A nanobody at the surface of an archaeal SCP domain

The target is an SCP domain-containing protein from a Candidatus Woesearchaeota archaeon. All structures and binding changes described here come from computation, and none was measured in the laboratory.

Target sequence: MAFYDSDKHLIPIMMQLIAENVGEKTYDFELARECSRHAVRMSHIGECFSSDAFSFIGVPENVLSEIIFDGDFVGTAEKIVERLLSSPKHRNKIEQYPIIGIGTSVGYGLCGETRLYVVQRFRC

Starting nanobody (VHH): QVQLVESGGGLVQAGGSLRLSCAASGFTISKHSVYWYRQAPGKEREWVAAIRKLLKSIEYADSVKGRFTISRDNAKNTVYLQMNSLKPEDTAVYYCYVTSSEDYWGQGTQVTVSA

The two are predicted to dock like this:
């Protein structure tokens, strides 16, 4: 059975994985709302890119996407976090900041594959 | 150089068993989540089973629960998919997959289950 639900179902999974592997974070709904807006932008374009391409946002940010295969929605969330933690640039932000917001959007990549787009933003 | 090589596929009668292998080189497979997917002709690739590193769990798709078992042999740097009580509906190309900073796929191994 596949999860076809909104980004709300994936974000608690990602937060749990971050807490268990890095440490507890406080979730910021304002950051998350802005993350969601950028995730939607990326999903409409079909590419990952920094928010700095449009305006200076003043906070650290991670962006990533992952292919969604049928029946593997939970695994997609895990793959996202595993890839972020495997990259020093991304991992350092997750480790350094106590406050996080996460936004997600489902869209198509440039080759027509279904993808989950993820944005994280951080603050002190 | 990272590589995943699947093997162990073949033709088997319904009710039979096969064990697929996914041998890794260029990295230590036990440090990653490992997934099995399959793709039947004319269908989308679908998830079958996983050893999940971060969630510290072994999970199966509902369609294979109780029949398939994923396991790992760290000394051989290999993950297995034991497939028992095979059905014609299990006919597909089976792929192993690992993610880290990049995605790594094997080339696939064909499993054909005859009635």
């Amino acid at each position: 059975m596949a999860f076809y639900d909104s980004d709300k179902h994936l974000i608690p999974i990602m937060m749990q994985l971050i807490a268990e592997n890095v440490g507890e974070k406080t979730y910021d709904f304002e950051l998350a709302r802005e993350c969601s807006r950028h995730a939607v932008r990326m999903s409409h374009i079909g590419e990952c890119f920094s928010s700095d391409a449009f305006s200076f946002i003043g906070v650290p940010e991670n962006v990533l996407s992952e292919i969604i295969f049928d029946g593997d929605f939970v695994g997609t969330a895990e793959k996202i976090v595993e890839r972020l933690l495997s990259s020093p640039k991304h991992r350092n932000k997750i480790e350094q900041y106590p406050i996080i917001g996460i936004g997600t959007s489902v869209g198509y990549g440039l080759c027509g594959e279904t993808r989950l787009y993820v944005v994280q933003r951080f603050r002190c | 150089q990272v590589q995943l090589v699947e093997s162990g596929g073949g033709l088997v009668q319904a009710g039979g068993s096969l064990r697929l292998s996914c041998a890794a080189s260029g990295f230590t497979i036990s440090k990653h989540s490992v997934y099995w997917y399959r793709q039947a002709p004319g269908k989308e690739r679908e998830w079958v089973a996983a050893i999940r590193k971060l969630l510290k769990s072994i999970e199966y798709a509902d369609s294979v629960k109780g029949r398939f078992t994923i396991s790992r042999d760290n000394a051989k740097n290999t993950v297995y998919l034991q497939m028992n009580s095979l059905k014609p509906e299990d006919t597909a190309v089976y792929y192993c997959y690992v993610t880290s900073s990049e995605d790594y796929w094997g080339q696939g191994t064909q499993v054909t289950v005859s009635a």

Residues are numbered sequentially along each chain, without an antibody numbering scheme.

The starting design lies along a target helix bearing Glu78, Lys79, Glu82 and Arg83. From the nanobody's CDR1, Ser33 and Tyr35 hydrogen-bond to Glu78. In CDR2, Arg52 forms a salt bridge with the same glutamate, while Leu54 and Leu55 reach Leu17 on another target helix. CDR3 covers Lys79 and Arg83. The framework also takes part, with Tyr37, Arg45, Trp47 and Trp105 meeting the target loop from Phe69 to Asp72. Each variant adds one nanobody mutation to the best design so far.

1. When introduced into this binder, His32Asn is predicted to impair binding. His32, in CDR1, only grazes the target's Glu82, yet with asparagine the complex cannot be modelled reliably. So faint a contact does not explain the loss, and histidine stays.

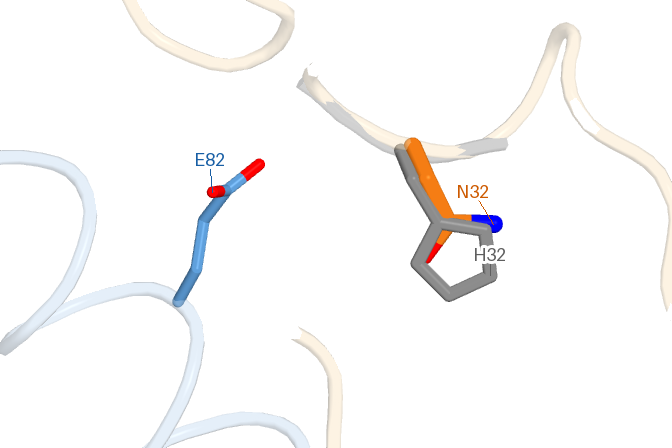
His32Asn near the target's Glu82, with the old side chain gray, the new one orange and target residues blue. Throughout, dashed lines are the polar contacts of just the one model drawn; the description keeps to bonds found in a majority of the models.

2. In the models, Leu55Phe appears to compromise binding severely. This CDR2 leucine rests against the target's Leu17 and Glu78, and its backbone hydrogen-bonds to Glu78. Phenylalanine yields no dependable arrangement of the complex. It is still hydrophobic, but its broad, rigid ring may not fit the space.

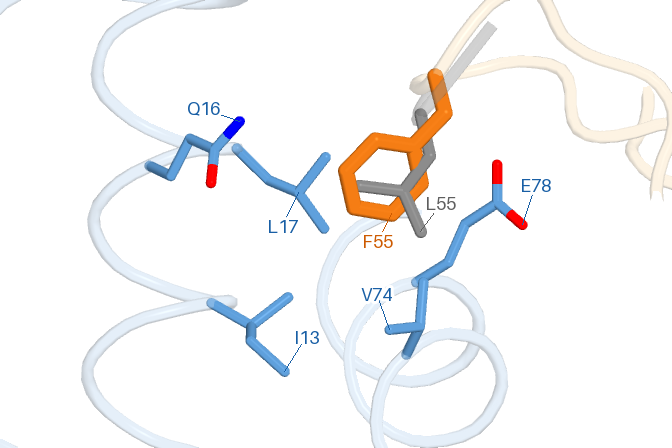
Leu55Phe beside the target's Ile13, Leu17, Val74 and Glu78.

3. For Ser101Glu, the computed verdict is better. Ser101, in CDR3, just brushes the target's Arg83 and Ser86, whereas glutamate lies against Ser87, past the end of the helix. No salt bridge appears, so the benefit may come from the longer reach. Glu101 is carried forward.

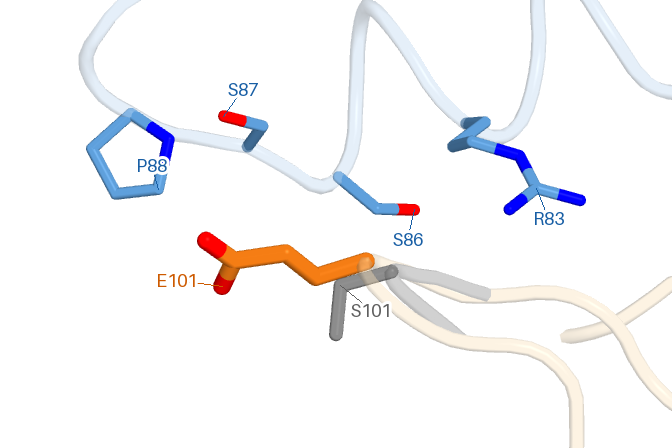
Ser101Glu with the target's Arg83, Ser86, Ser87 and Pro88.

4. The Leu55Phe variant, now made with Glu101 present, falls far short of the best design so far in predicted binding. Leucine holds the same contacts with the target's Leu17 and Glu78, and the ring again leaves the docking uncertain. The gain in CDR3 does not rescue this CDR2 mutation.

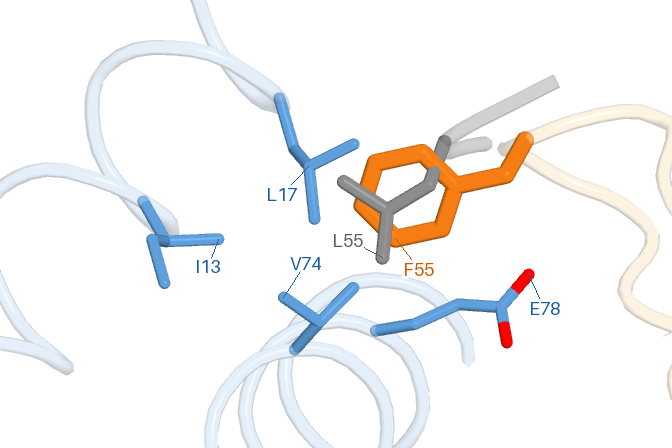
Leu55Phe in the Glu101 background, near the target's Ile13, Leu17, Val74 and Glu78.

5. Modelling of Thr99Ser places it far below the best design so far. Thr99, in CDR3, sits against the target's Lys79 and Glu82 and hydrogen-bonds to Arg83. Serine keeps the hydroxyl and lacks only a methyl group, yet no reliable complex emerges. This suggests that the carbon portion of threonine matters.

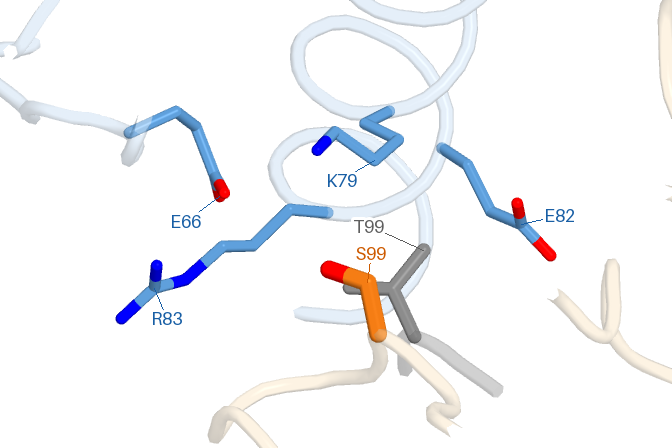
Thr99Ser among the target's Glu66, Lys79, Glu82 and Arg83.

6. Introducing Glu101Pro is expected to impair binding greatly. Glutamate touches the target's Ser87, while the proline variant cannot be placed with any certainty. Proline shortens the side chain, removes a backbone NH and restricts the loop's geometry, any of which could unsettle CDR3.

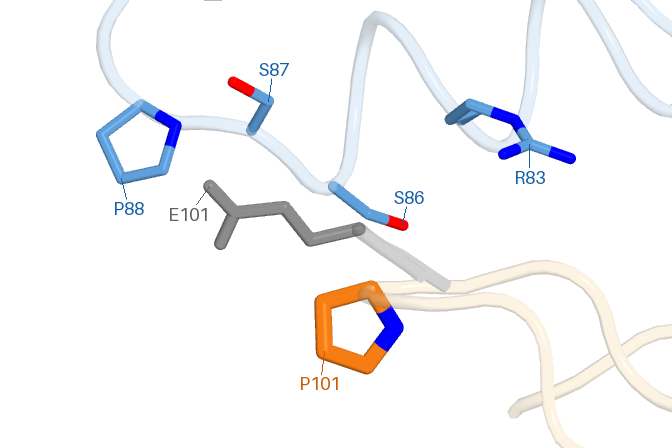
Glu101Pro laid onto the earlier design's pose, with the target's Arg83, Ser86, Ser87 and Pro88.

7. By prediction, Arg52Ser appears to weaken binding sharply. In the best design so far, this CDR2 arginine forms salt bridges with the target's Asp72 and Glu78, linking loop and helix. Serine has neither the length nor the charge to do so, which probably explains why no convincing complex is found.

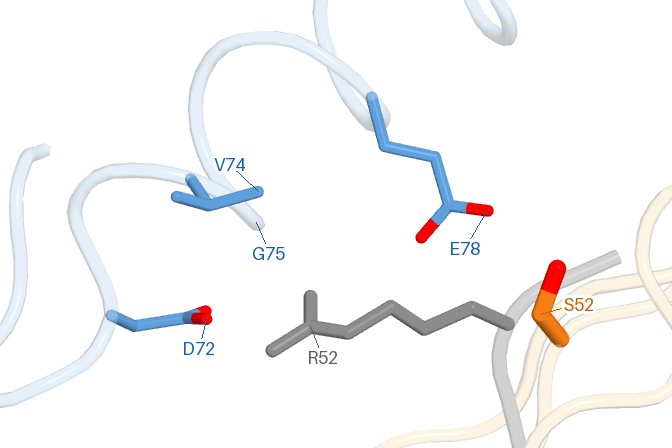
Arg52Ser laid onto the earlier design's pose, with the target's Asp72, Val74, Gly75 and Glu78.

8. For Tyr97Glu, the predicted result is an improvement. Tyr97, in CDR3, leans on the target's Lys79, and glutamate turns this contact into a salt bridge. Elsewhere, the nanobody's Lys53 gains contact with Glu82, and Glu101 touches Ser86 and hydrogen-bonds to Ser87. Hydrogen bonds from the framework's Tyr37 and Trp47 to the target loop are lost, as is Arg52's close fit against Glu78. The new charge pair and the added contacts seem to outweigh these losses, and Glu97 is kept.

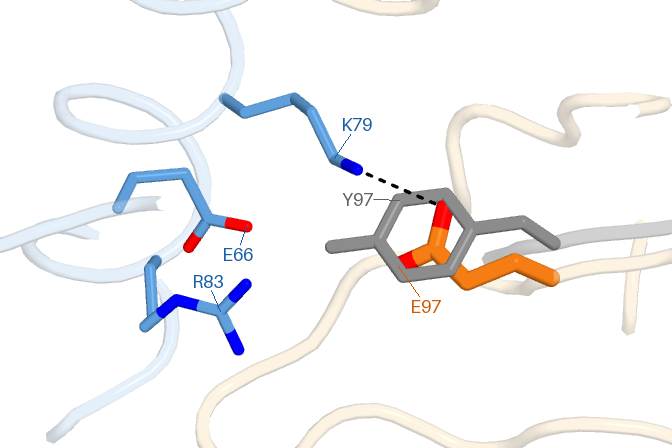
Tyr97Glu with the target's Glu66, Lys79 and Arg83.

9. In computed binding, the Thr99Gly variant greatly underperforms the best design so far. Glycine removes the side chain that lies against the target's Lys79 and Glu82, and the model settles on no trustworthy complex. As with serine, lost bulk is a likely cause, perhaps compounded by a looser backbone.

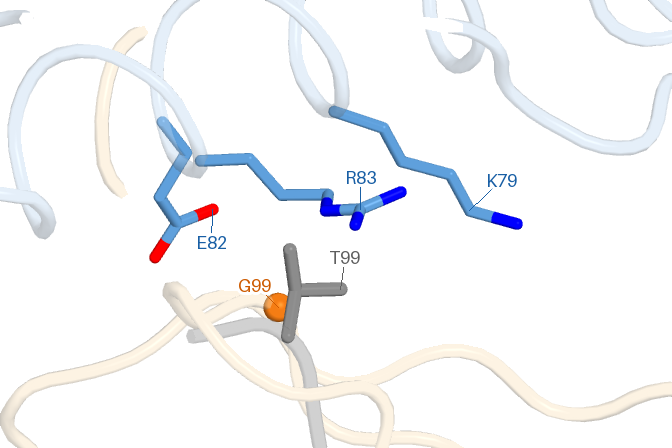
Thr99Gly near the target's Lys79, Glu82 and Arg83.

10. The calculation puts Thr99Asp well beneath the best design so far. An acid might seem suited to the target's Lys79 and Arg83, but the threonine it replaces also touches Glu82. No reliable docking results, possibly because of repulsion from Glu82 and the cost of burying a short, charged side chain.

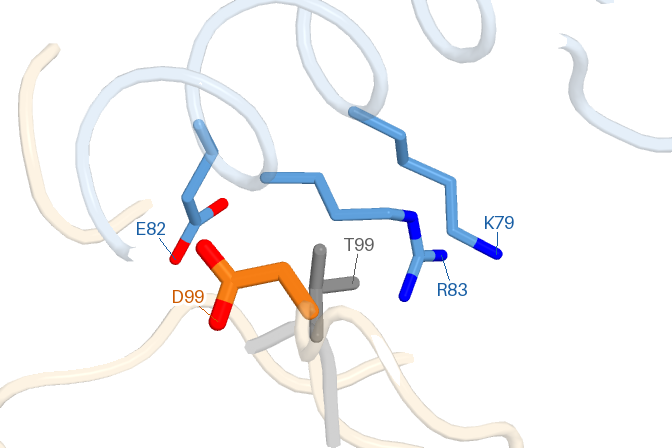
Thr99Asp laid onto the earlier design's pose, with the target's Lys79, Glu82 and Arg83.

11. Placed in this binder, Leu54Arg is predicted to impair binding heavily. Leu54, in CDR2, nestles among the target's Leu17, Glu78, Val81 and Glu82, with a backbone hydrogen bond to Glu78. Arginine leaves the complex unresolved despite the nearby acids. The site probably needs a compact nonpolar group against Leu17 and Val81.

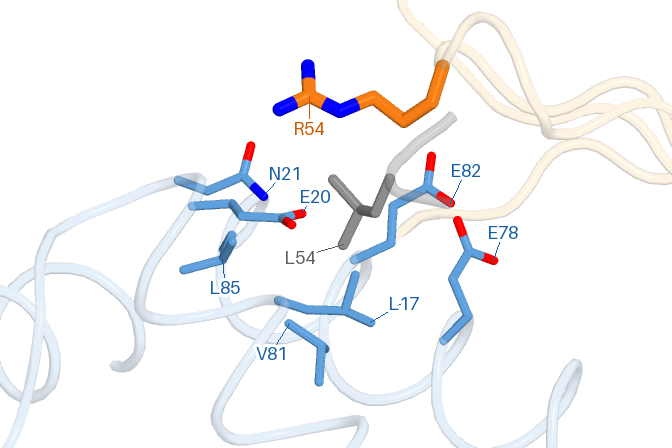
Leu54Arg laid onto the earlier design's pose, with the target's Leu17, Glu78, Val81 and Glu82.

12. According to the models, Leu55Met appears to boost binding. Methionine keeps leucine's contacts with the target's Leu17 and Glu78 and extends to Val74, and the backbone hydrogen bond to Glu78 returns. The nanobody's Trp47 also regains its backbone bond with Asp70, and Arg52 its fit against Glu78. A slender, flexible chain can plausibly follow this hydrophobic patch where phenylalanine's ring cannot. Met55 is carried forward.

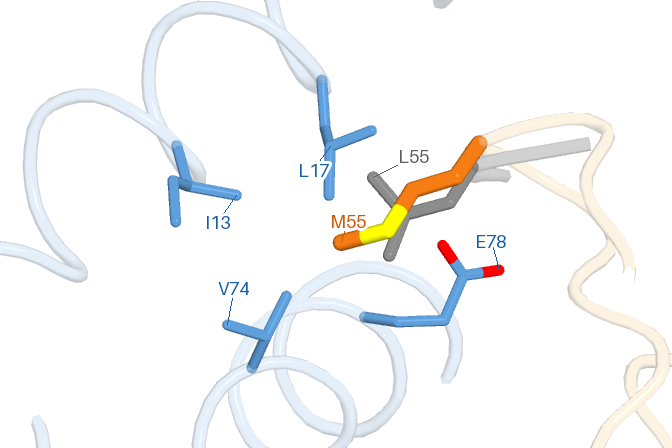
Leu55Met beside the target's Ile13, Leu17, Val74 and Glu78.

13. For Met55Arg, the computed verdict is much worse. Arginine still touches the target's Leu17 and adds a salt bridge to Glu78, but gives up Val74 and the backbone bond to Glu78. The nanobody's Ser33 also loses its bond to Glu78, and Trp47 its contacts with Asp70 and Gly71, although Glu102 gains a backbone bond to Arg83. The salt bridge seems a poor exchange for hydrophobic fit and the surrounding hydrogen bonds.

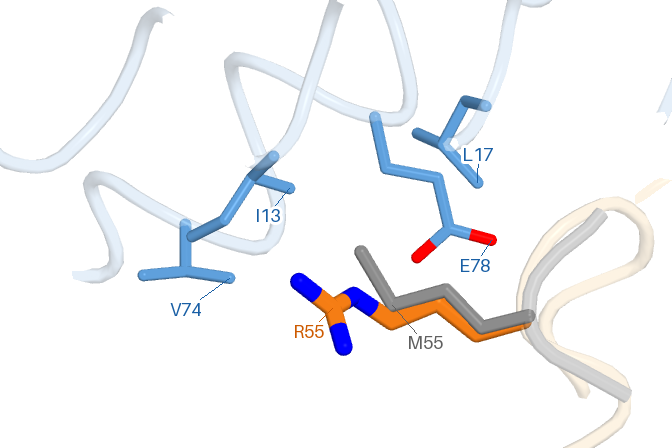
Met55Arg beside the target's Ile13, Leu17, Val74 and Glu78.

14. The Ser100Gly variant trails the best design so far in predicted binding. Ser100, in CDR3, has only marginal contact with the target's Arg83 and Ser86. Glycine makes a backbone hydrogen bond to Arg83, while the nanobody's Glu97 comes close to the like-charged Glu66. These changes do not clearly account for the result, though added loop flexibility may contribute.

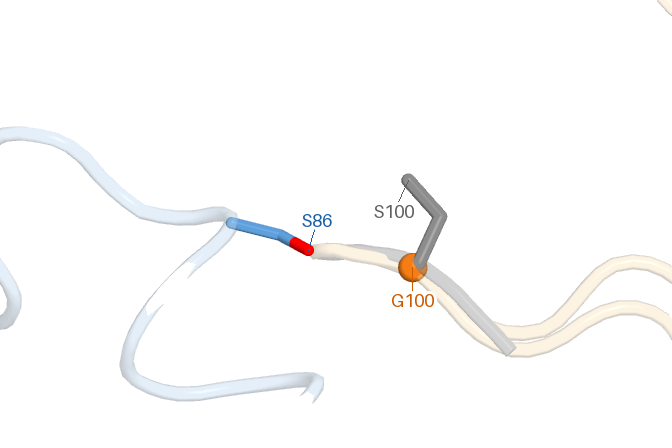
Ser100Gly near the target's Ser86.

15. Modelling ranks Arg52Ile far below the best design so far. Arginine pairs with the target's Asp72 and lies along Glu78, whereas isoleucine gives no credible complex. Offering more bulk than serine does not help, which points to a need for positive charge, length or both.

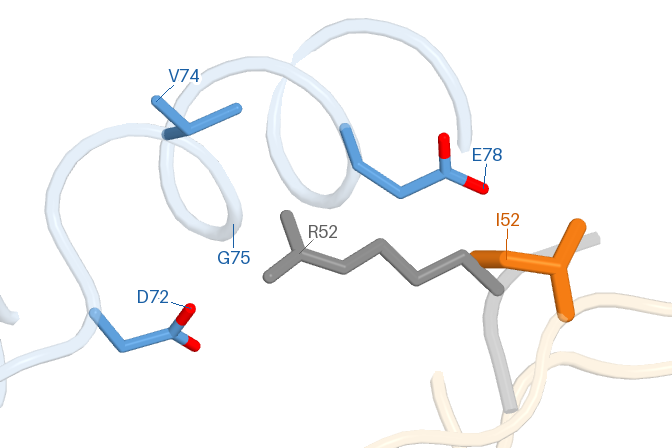
Arg52Ile laid onto the earlier design's pose, with the target's Asp72, Val74, Gly75 and Glu78.

16. When introduced into this binder, Thr99Ile is predicted to improve binding. Isoleucine retains threonine's branched shape and its contacts with the target's Lys79 and Glu82, and also lies against Arg83. The carbon stems of these charged residues can serve as a nonpolar surface, which would explain the gain. The nanobody's Glu97 adds a salt bridge to Arg83, and Tyr35 hydrogen-bonds to Glu78. The target's Glu66 now has Glu97 as its like-charged neighbor in place of Asp103. Ile99 is kept.

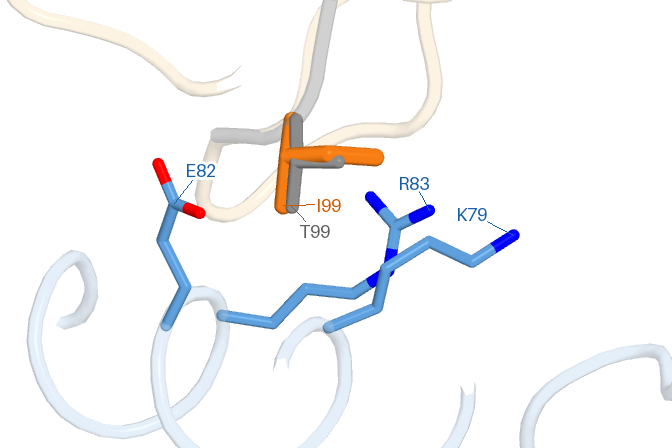
Thr99Ile among the target's Lys79, Glu82 and Arg83.

17. In the predictions, Ser33Gly appears to be roughly neutral. This CDR1 serine hydrogen-bonds through its side chain to the target's Glu78 and Glu82, and glycine retains only the backbone bond to Glu82. The nanobody's Tyr35 also loses its bond to Glu78, while Leu54 gains contact with Leu17. The lost bonds seem to be dispensable or compensated. With no clear gain, serine stays.

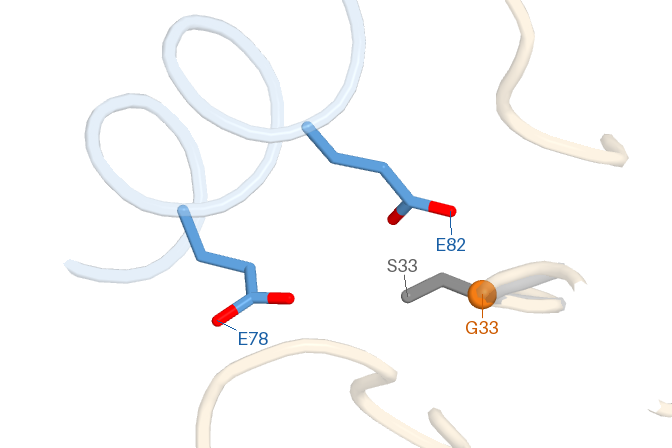
Ser33Gly with the target's Glu78 and Glu82.

18. For Arg52Leu, the predicted result is far worse. Leucine preserves the contact with the target's Glu78 but cannot form the salt bridge to Asp72. The nanobody's Tyr35 shifts its hydrogen bond from Glu78 to the backbone of Gly75. Since losing that Glu78 bond is tolerated in the previous variant, the missing charge is the likelier cause, in keeping with serine and isoleucine at position 52.

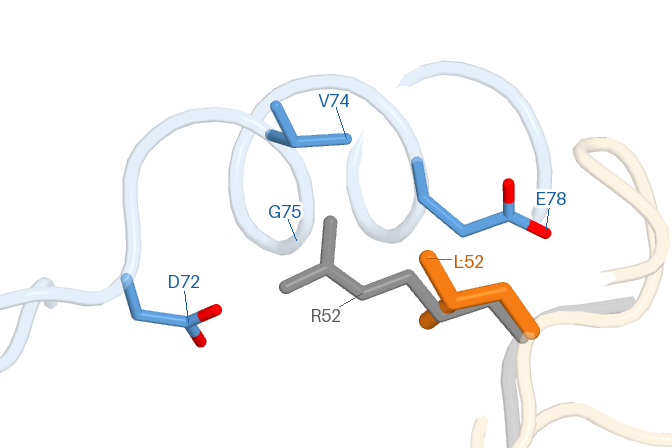
Arg52Leu with the target's Asp72, Val74, Gly75 and Glu78.

19. The Ile99Asn variant's modelled binding falls far behind the best design so far. Asparagine touches the same three target residues and adds hydrogen bonds to Glu82 and the Lys79 backbone. Around it, however, the nanobody's Glu97 loses its salt bridge to Arg83, Ser100 and Glu102 lose their backbone bonds to that arginine, and Asp103 nears Glu66. New bonds from Glu101 to Arg83 and from Arg52 to Glu78 do not compensate. A branched, nonpolar side chain seems to support this part of CDR3 better.

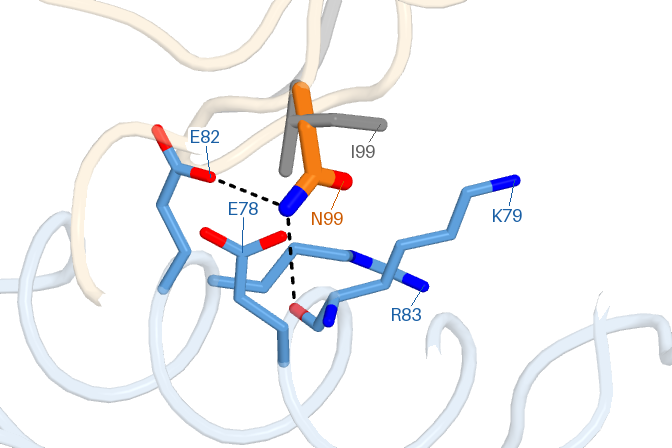
Ile99Asn among the target's Glu78, Lys79, Glu82 and Arg83.

The best design overall carries Leu55Met, Tyr97Glu, Thr99Ile and Ser101Glu. It is predicted to bind far better than the starting nanobody, and its interface is modelled with confidence.

Final sequence: QVQLVESGGGLVQAGGSLRLSCAASGFTISKHSVYWYRQAPGKEREWVAAIRKLMKSIEYADSVKGRFTISRDNAKNTVYLQMNSLKPEDTAVYYCEVISEEDYWGQGTQVTVSA

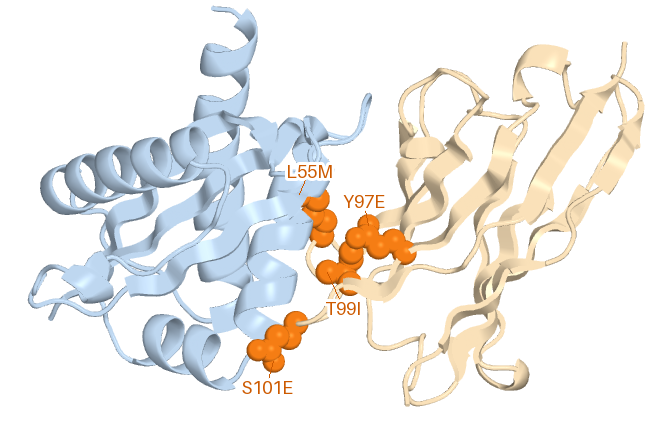
The whole final complex, with the target pale blue, the nanobody pale orange and the side chains that differ from the start as orange spheres.

The predictions favor a binder that covers the target helix from Glu78 to Arg83 while its framework rests on the Phe69 to Asp72 loop. In CDR2, they favor arginine at 52 to pair with the target's Asp72, leucine at 54 against Val81, and flexible, nonpolar methionine at 55 against Leu17 and Val74. In CDR3, they favor glutamate at 97 to engage the target's Lys79 and Arg83, isoleucine at 99 across the stems of Lys79, Glu82 and Arg83, and glutamate at 101 to reach Ser86 and Ser87. His32 and Ser100 are preferred to the replacements tried, while position 33 tolerates glycine.

The predictions disfavor uncharged replacements at 52, arginine at 54 or 55, phenylalanine at 55, proline at 101, and glycine, serine, aspartate or asparagine at 99. Although this surface is rich in charges, an extra salt bridge or hydrogen bond is not expected to pay where it displaces a well-fitted nonpolar side chain, as at positions 55 and 99.